Student: What are we starting from? The target is a DinB-like domain-containing protein from Bacteroidota: MKNSNDSELEVWMRGPIPAVPDLLQGIAHALLQVNEDIQKLDDSKINKFLWEKPFGMASIAFHIQHIAGVADRMLTYSQGESLSEKQFEELRLEEILNDEIQVSYLKEKLSNSIHNFVEQLKKIDSNTLTQVRFLGRKKIPTTQIGLLFHAAEHAQRHYGQLLSTVKILQHGIA

The binder is an 82-residue minibinder: GYIELVEIAIEILDNNEDEDLDMQDLVDMLEMVKKELEKNGNSEEARKLIEDFKEFFDSYMSDNPGPELEEKIRKLLEKLLQ

The predicted pose of the binder on its target:
């Protein structure tokens, strides 16, 4: 959408995303908003603090990776599948310092994960949304739409934590 | 031994009333530790996985305070990291 009004509005106010089922529009809007907001963060101001854990709080790198990872893992669970070994490896690494990683790389991975999530929403049959699905190796029962919703809820919550962490680090509280 | 300590940690996390999605990730990481211990014992990889869990757990507890839960898990981590 290339309406100038869209660029000023939050994603959920920009109208429906083509081909995404109506019941899943809010989920898609929330995830796309998180991605857009993270992409707007100034790399030069956060890249030097990427792995810092102020007061032991989770790092900027963790939050960006975790948002992407949770979206990816919740999508897998929503399909009735178990996590792959690669997905477990990515989970393991979310809070592990790697000073060769730049924030631009993390932003690219996040964008890919969110857009893939939205693309997969287009393929979901609305009639399956209330079917039982299982979370994690303990197989905690929930619904397909519940898993998809939690990806969006979780992303928004972690973005809020991320923004607070950025503010703390930018003001030099330490 | 160590497998029993990991199983206890998983049980503590599973019985937490305020379980959330991040806590399920913690359980998944402990399961990775358990699998490695079952396969290769207290290997270098097992120790690395335990340290990775600790980093995630430290961040989780800082963001989601829970002194009783934290104390229980940290006692098990101390024994696992000896």
């Amino acid at each position: 959408m290339k309406n100038s009004n869209d660029s000023e509005l939050e994603v959920w106010m920009r109208g429906p995303i083509p081909a995404v089922p109506d019941l899943l529009q809010g989920i898609a809007h929330a995830l796309l908003q998180v991605n857009e907001d993270i992409q707007k963060l100034d790399d030069s101001k956060i890249n030097k603090f990427l792995w810092e854990k102020p007061f032991g709080m989770a790092s900027i790198a963790f939050h960006i990776q975790h948002i992407a990872g949770v979206a990816d893992r919740m999508l897998t669970y929503s399909q009735g599948e178990s996590l792959s070994e690669k997905q477990f490896e990515e989970l393991r690494l979310e809070e592990i310092l790697n000073d060769e990683i730049q924030v631009s790389y993390l932003k690219e991975k996040l964008s890919n994960s969110i857009h893939n999530f939205v693309e997969q929403l287009k393929k979901i049959d609305s009639n399956t949304l209330t079917q039982v699905r299982f979370l994690g190796r303990k197989k905690i029962p929930t619904t397909q739409i519940g898993l998809l919703f939690h990806a969006a809820e979780h992303a928004q919550r972690h973005y809020g934590q991320l923004l607070s962490t950025v503010k703390i680090l930018q003001h030099g509280i330490a | 031994g160590y497998i029993e300590l990991v199983e206890i940690a998983i049980e503590i996390l599973d019985n937490n009333e305020d379980e959330d999605l991040d806590m399920q990730d913690l359980v998944d990481m402990l399961e990775m530790v358990k699998k490695e211990l079952e396969k290769n014992g207290n290997s270098e990889e097992a120790r690395k996985l335990i340290e990775d869990f600790k980093e995630f757990f430290d961040s989780y507890m800082s963001d989601n305070p829970g002194p009783e839960l934290e104390e229980k898990i940290r006692k098990l981590l101390e024994k696992l990291l000896q």

Tutor: Every structure and outcome here is a computed prediction, not a measurement. The binder docks through its second and third helices. On helix 2, L21 nestles among target V70, M74, L135 and H154, D22 hydrogen-bonds to target H66, H154 and H158, and D25 pairs with target R73. Helix 3 lies along the target loops around K53 and E95.

Student: Should I expect L21→K in the binder to leave binding intact, or change it?

Tutor: Change it, much for the worse, by prediction. The mutant has no reliable docked position. Leucine occupies a largely hydrophobic patch, where burying lysine's charge is probably costly.

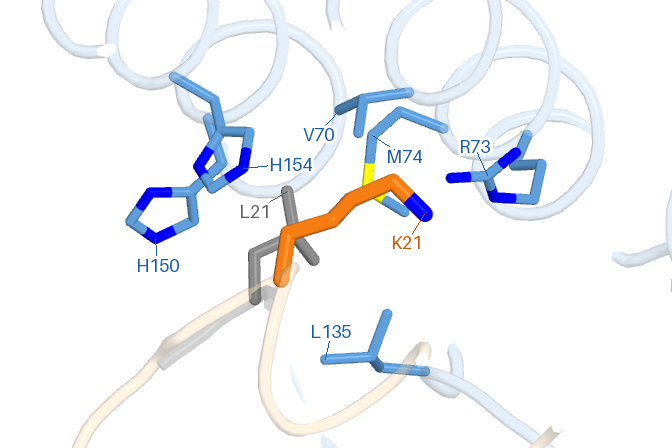
L21→K laid onto the earlier pose near target V70, M74, L135 and H154, with the old side chain gray, the new orange and target residues blue. Dashes in these pictures mark polar contacts in a single prediction; a bond that most other predictions lack is treated as absent in the text.

Student: Does the S62→A mutant bind better or worse than the parent, our best design so far?

Tutor: Far better in the prediction, so it becomes the parent. On helix 3, serine hydrogen-bonds to the backbone of target F55, G56 and M57. Alanine instead rests against G56 and M57, and binder D63 also reaches target M57. This loop may prefer a small nonpolar neighbor.

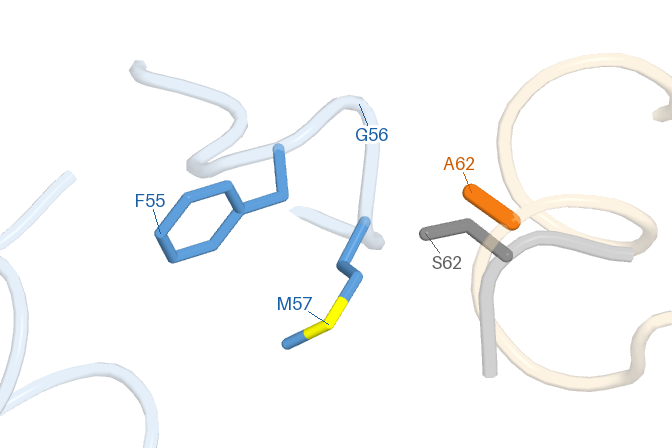
S62→A beside target F55, G56 and M57.

Student: Is binding preserved with D14→H?

Tutor: No, predicted binding falls sharply. In the parent, this helix 1 aspartate has a salt bridge to target R137 and a backbone hydrogen bond with target K138. Histidine keeps only the packing against K138, suggesting that this basic loop wants a negative charge.

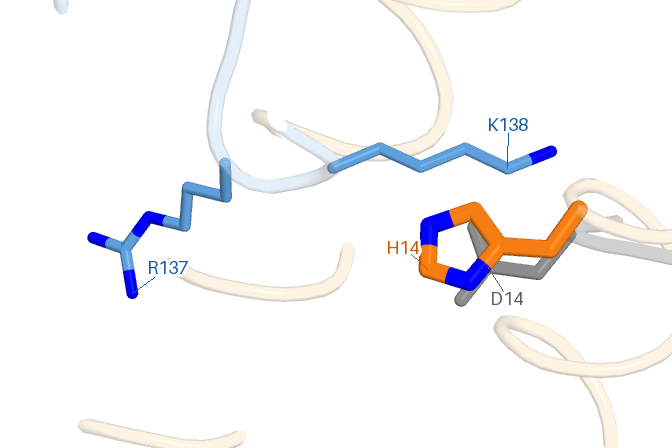
D14→H beside target R137 and K138.

Student: Does E55→I reduce affinity?

Tutor: No, it raises predicted affinity, and the substitution is kept. This helix 3 position gives up a salt bridge to target K53 but still touches target E95 and I96, while binder F56 shifts from target L91 toward R92 and I96. Hydrophobic contact with I96 plausibly outweighs the lost charge pair.

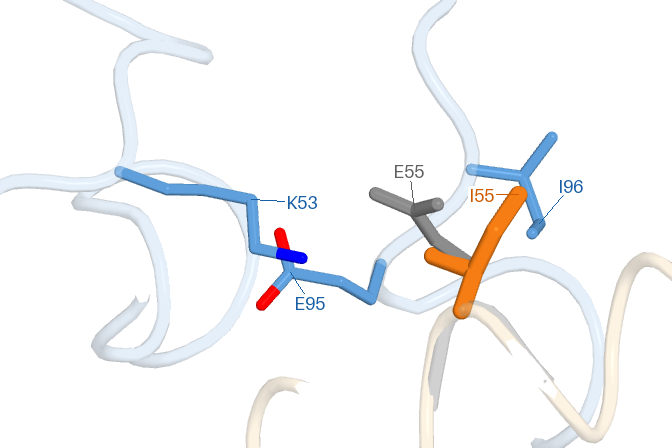
E55→I with target K53, E95 and I96.

Student: With L21→F, would the binder hold on more firmly?

Tutor: No, less firmly, as modelled. The parent's leucine contacts target V70, M74, H150 and H154, whereas phenylalanine reaches only target L135. The ring seems too bulky to settle into the same place.

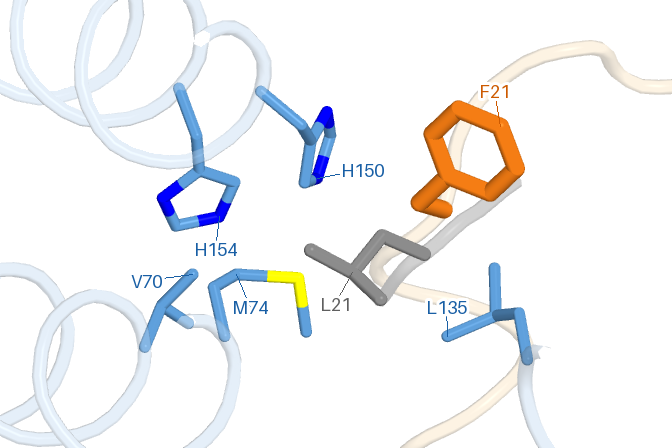
L21→F with target V70, M74, L135, H150 and H154.

Student: True or false: with D58→E, the binder no longer binds as well as the parent.

Tutor: False; it is predicted to bind about as well, and the parent stays. Either acid on helix 3 only grazes target G56, so the extra length probably matters little.

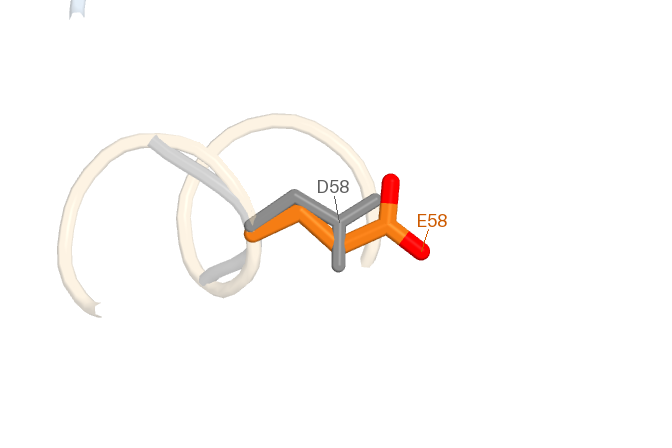
D58→E, with no target residue close enough to draw.

Student: Should I expect D25→L to change binding?

Tutor: Yes, expect a large loss. Aspartate forms a salt bridge with target R73 and touches target L91, while the mutant cannot be placed with confidence. Leucine cannot pair with arginine, which is the likely cause.

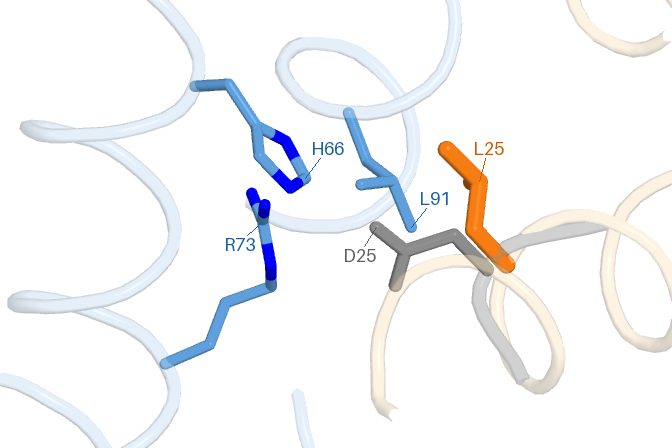
D25→L with target H66, R73 and L91.

Student: I'm deciding whether to order S59→N. Is it better or worse than the parent?

Tutor: Much worse; computed binding drops. Like serine, asparagine on helix 3 hydrogen-bonds to target K53 and E95 and touches target A58, so its own contacts don't explain the drop. Elsewhere, binder D22, I55 and A62 lose contacts with target H158, I96 and G56, respectively. The larger side chain may nudge the surfaces apart.

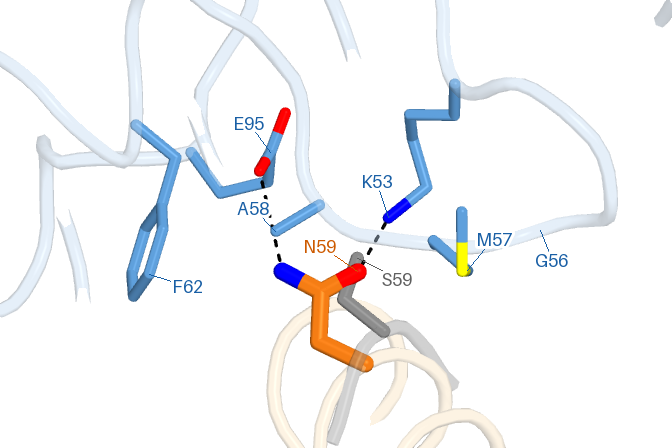
S59→N with target K53, A58 and E95.

Student: Is binding preserved with S59→W?

Tutor: No, it is predicted to be greatly reduced. Tryptophan lies against target A58, F62 and H158 but forfeits serine's hydrogen bonds, and binder I55 and F56 part from target I96. Crowding again seems likely.

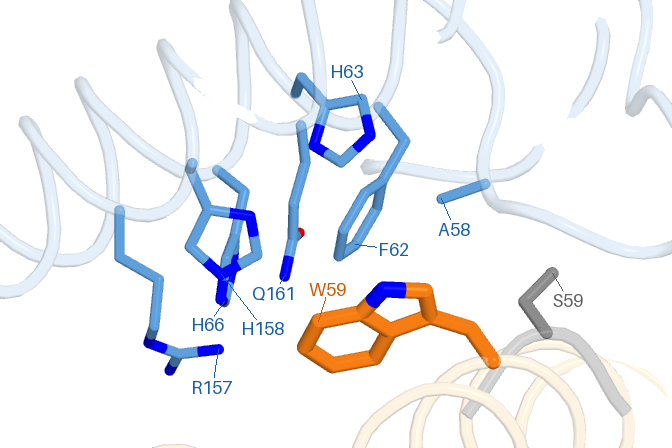
S59→W with target A58, F62 and H158.

Student: Does K48→E reduce affinity?

Tutor: No, predicted affinity is about level, so K48 stays. The helix 3 lysine sits near the like charge of target R92; in the mutant, binder E48 and E45 both form salt bridges with it. That looks favorable, but perhaps water screens these charges too well for them to matter.

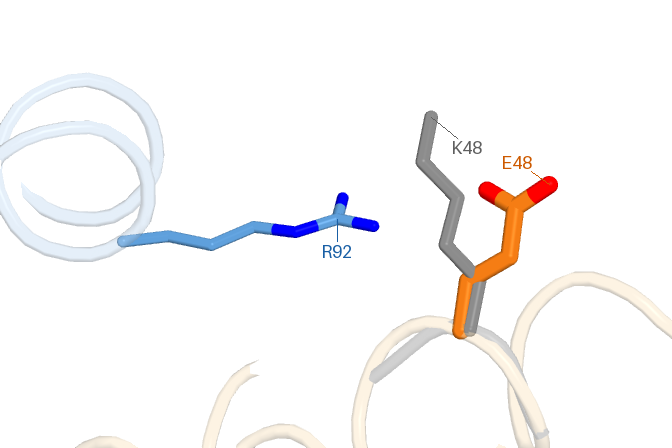
K48→E beside target R92.

Student: Would L49→Y give a firmer hold?

Tutor: No, the modelled hold is about as firm, and the parent is unchanged. Both residues lean on target R92 from helix 3, and the ring finds no new partner.

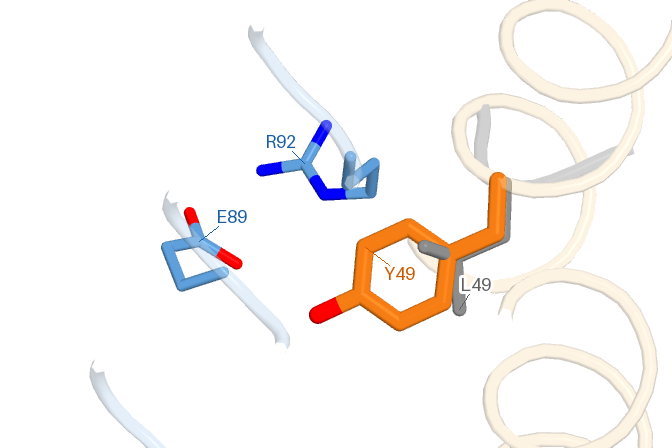
L49→Y with target E89 and R92.

Student: True or false: F56→R binds less well than the parent.

Tutor: False; it is predicted to bind better and becomes the parent. From helix 3, phenylalanine touches target F62, R92, E94, E95 and I96. Arginine keeps the F62 contact, hydrogen-bonds to the backbone of target L91 and forms a salt bridge with E94. These polar bonds apparently outweigh the lost packing and the nearby positive charge of target R73.

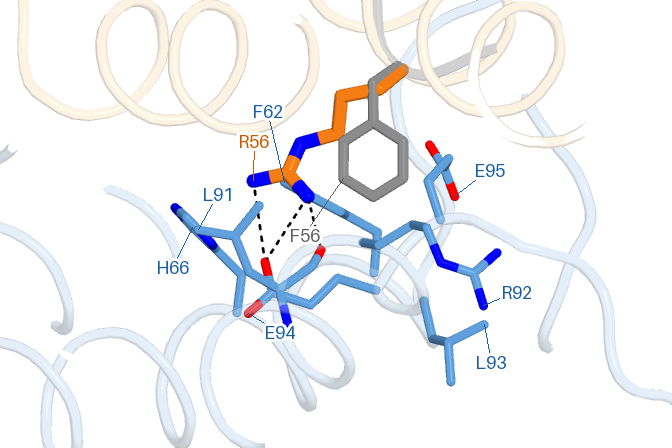
F56→R with target F62, L91 and E94.

Student: Should I expect I73→A to leave binding intact?

Tutor: No, the prediction changes for the worse. Neither residue on helix 4 touches the target steadily, so contacts don't explain it. Isoleucine may support the binder's own fold.

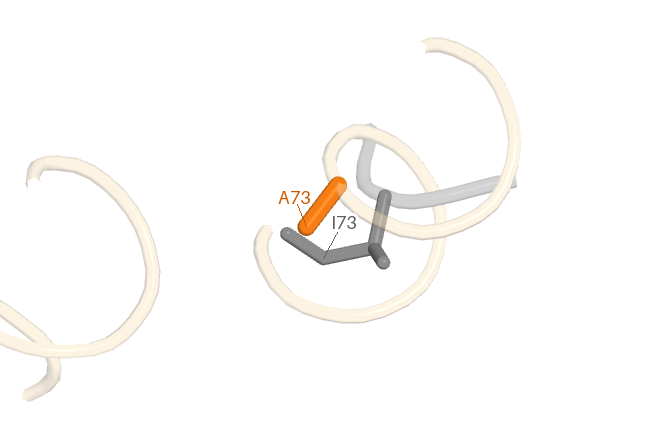
I73→A, with no target residue near enough to show.

Student: If I order D52→P, do I get better or worse binding?

Tutor: Worse, by prediction. Proline still touches target R92 and I96 but loses aspartate's salt bridge to R92. It may also distort helix 3, since binder I55 and D63 lose contacts too.

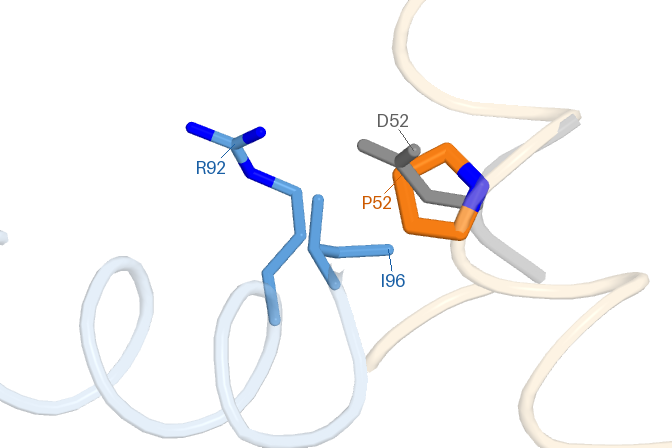
D52→P with target R92 and I96.

Student: Is binding preserved with D63→Q?

Tutor: Yes, essentially preserved in the prediction, so D63 stays. Both residues on helix 3 touch target M57 and hydrogen-bond to the backbone of target A58. Glutamine adds a hydrogen bond to target Q161, with no evident benefit.

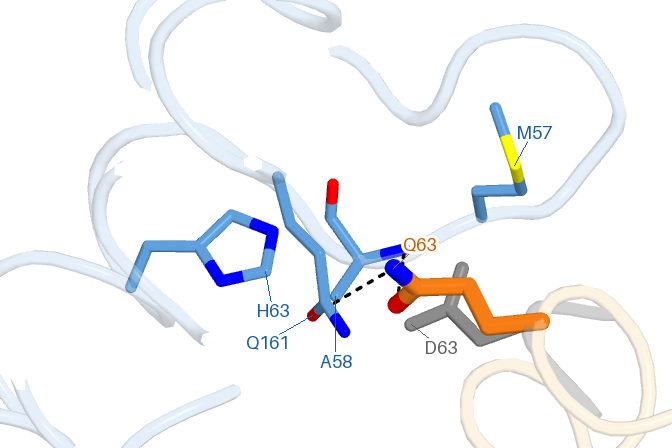
D63→Q with target M57, A58 and Q161.

Student: Does S59→K reduce affinity?

Tutor: Yes, predicted affinity falls steeply. Lysine presses against target A58, F62 and E95 but loses the hydrogen bonds to target K53 and E95. Amide, aromatic and charged replacements all fare badly here, which points to size as the shared problem.

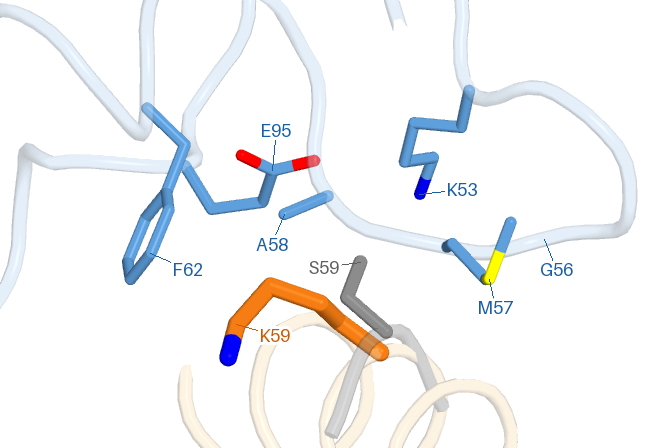
S59→K with target K53, A58, F62 and E95.

Student: Would the binder hold on more firmly with M29→R?

Tutor: No, less firmly, as computed. Arginine on helix 2 keeps methionine's packing against target L91 and R92 and adds hydrogen bonds to their backbone. However, binder R56 loses its bonds to target L91 and E94 and pairs with target E95 instead. The two binder arginines may compete for the same site.

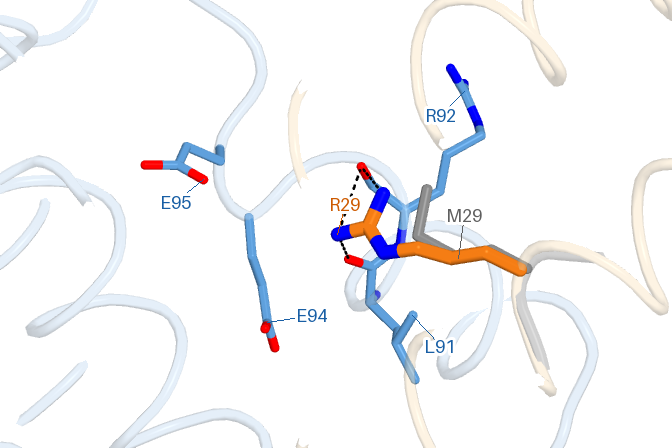
M29→R with target L91, R92, E94 and E95.

Student: True or false: with E31→D, the binder falls short of the parent.

Tutor: False; predicted binding is about equal, and the parent stays. Glutamate on helix 2 lies against target R137 and forms a salt bridge, while the shorter aspartate scarcely reaches it. That bridge appears dispensable.

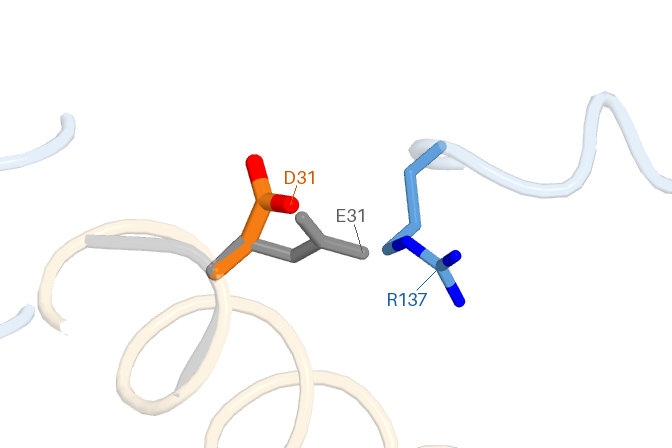
E31→D beside target R137.

Student: Which design ranks best overall?

Tutor: The one carrying S62→A, E55→I and F56→R, which is predicted to bind far better than the start, with a confidently modelled interface: GYIELVEIAIEILDNNEDEDLDMQDLVDMLEMVKKELEKNGNSEEARKLIEDFKIRFDSYMADNPGPELEEKIRKLLEKLLQ

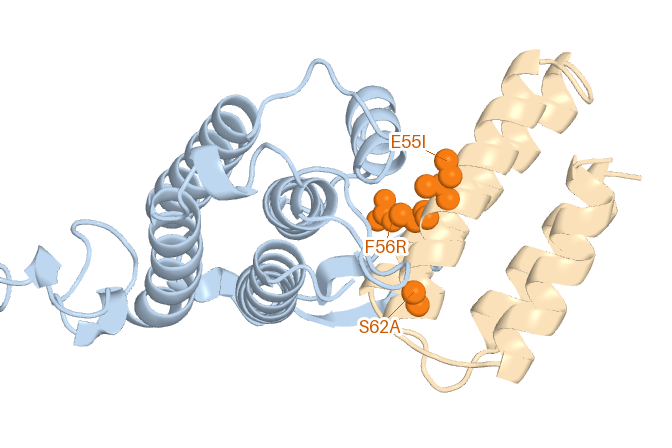
The final complex, with the target pale blue, the binder pale orange and the side chains that differ from the start as orange spheres.

Student: So what does this target want from a binder?

Tutor: The predictions favor leucine at binder position 21, against target V70 and M74, and aspartates at 14 and 25, facing target R137 and R73. Binder D22 bonds to the target's histidines, though no mutant tests it. On helix 3, they favor aspartate at 52 by target R92, a hydrophobic residue at 55 by target I96, and arginine at 56 reaching target E94. Small side chains suit the rest of that face: serine at 59 and alanine at 62.

Binder positions 31, 48, 49, 58 and 63 tolerate the substitutions tried, and an added salt bridge or hydrogen bond does not by itself improve predicted binding. The predictions argue against a positive charge or ring at 21, anything larger than serine at 59, removing the acids at 14 or 25, proline at 52, arginine at 29 alongside R56, and trimming binder I73 to alanine.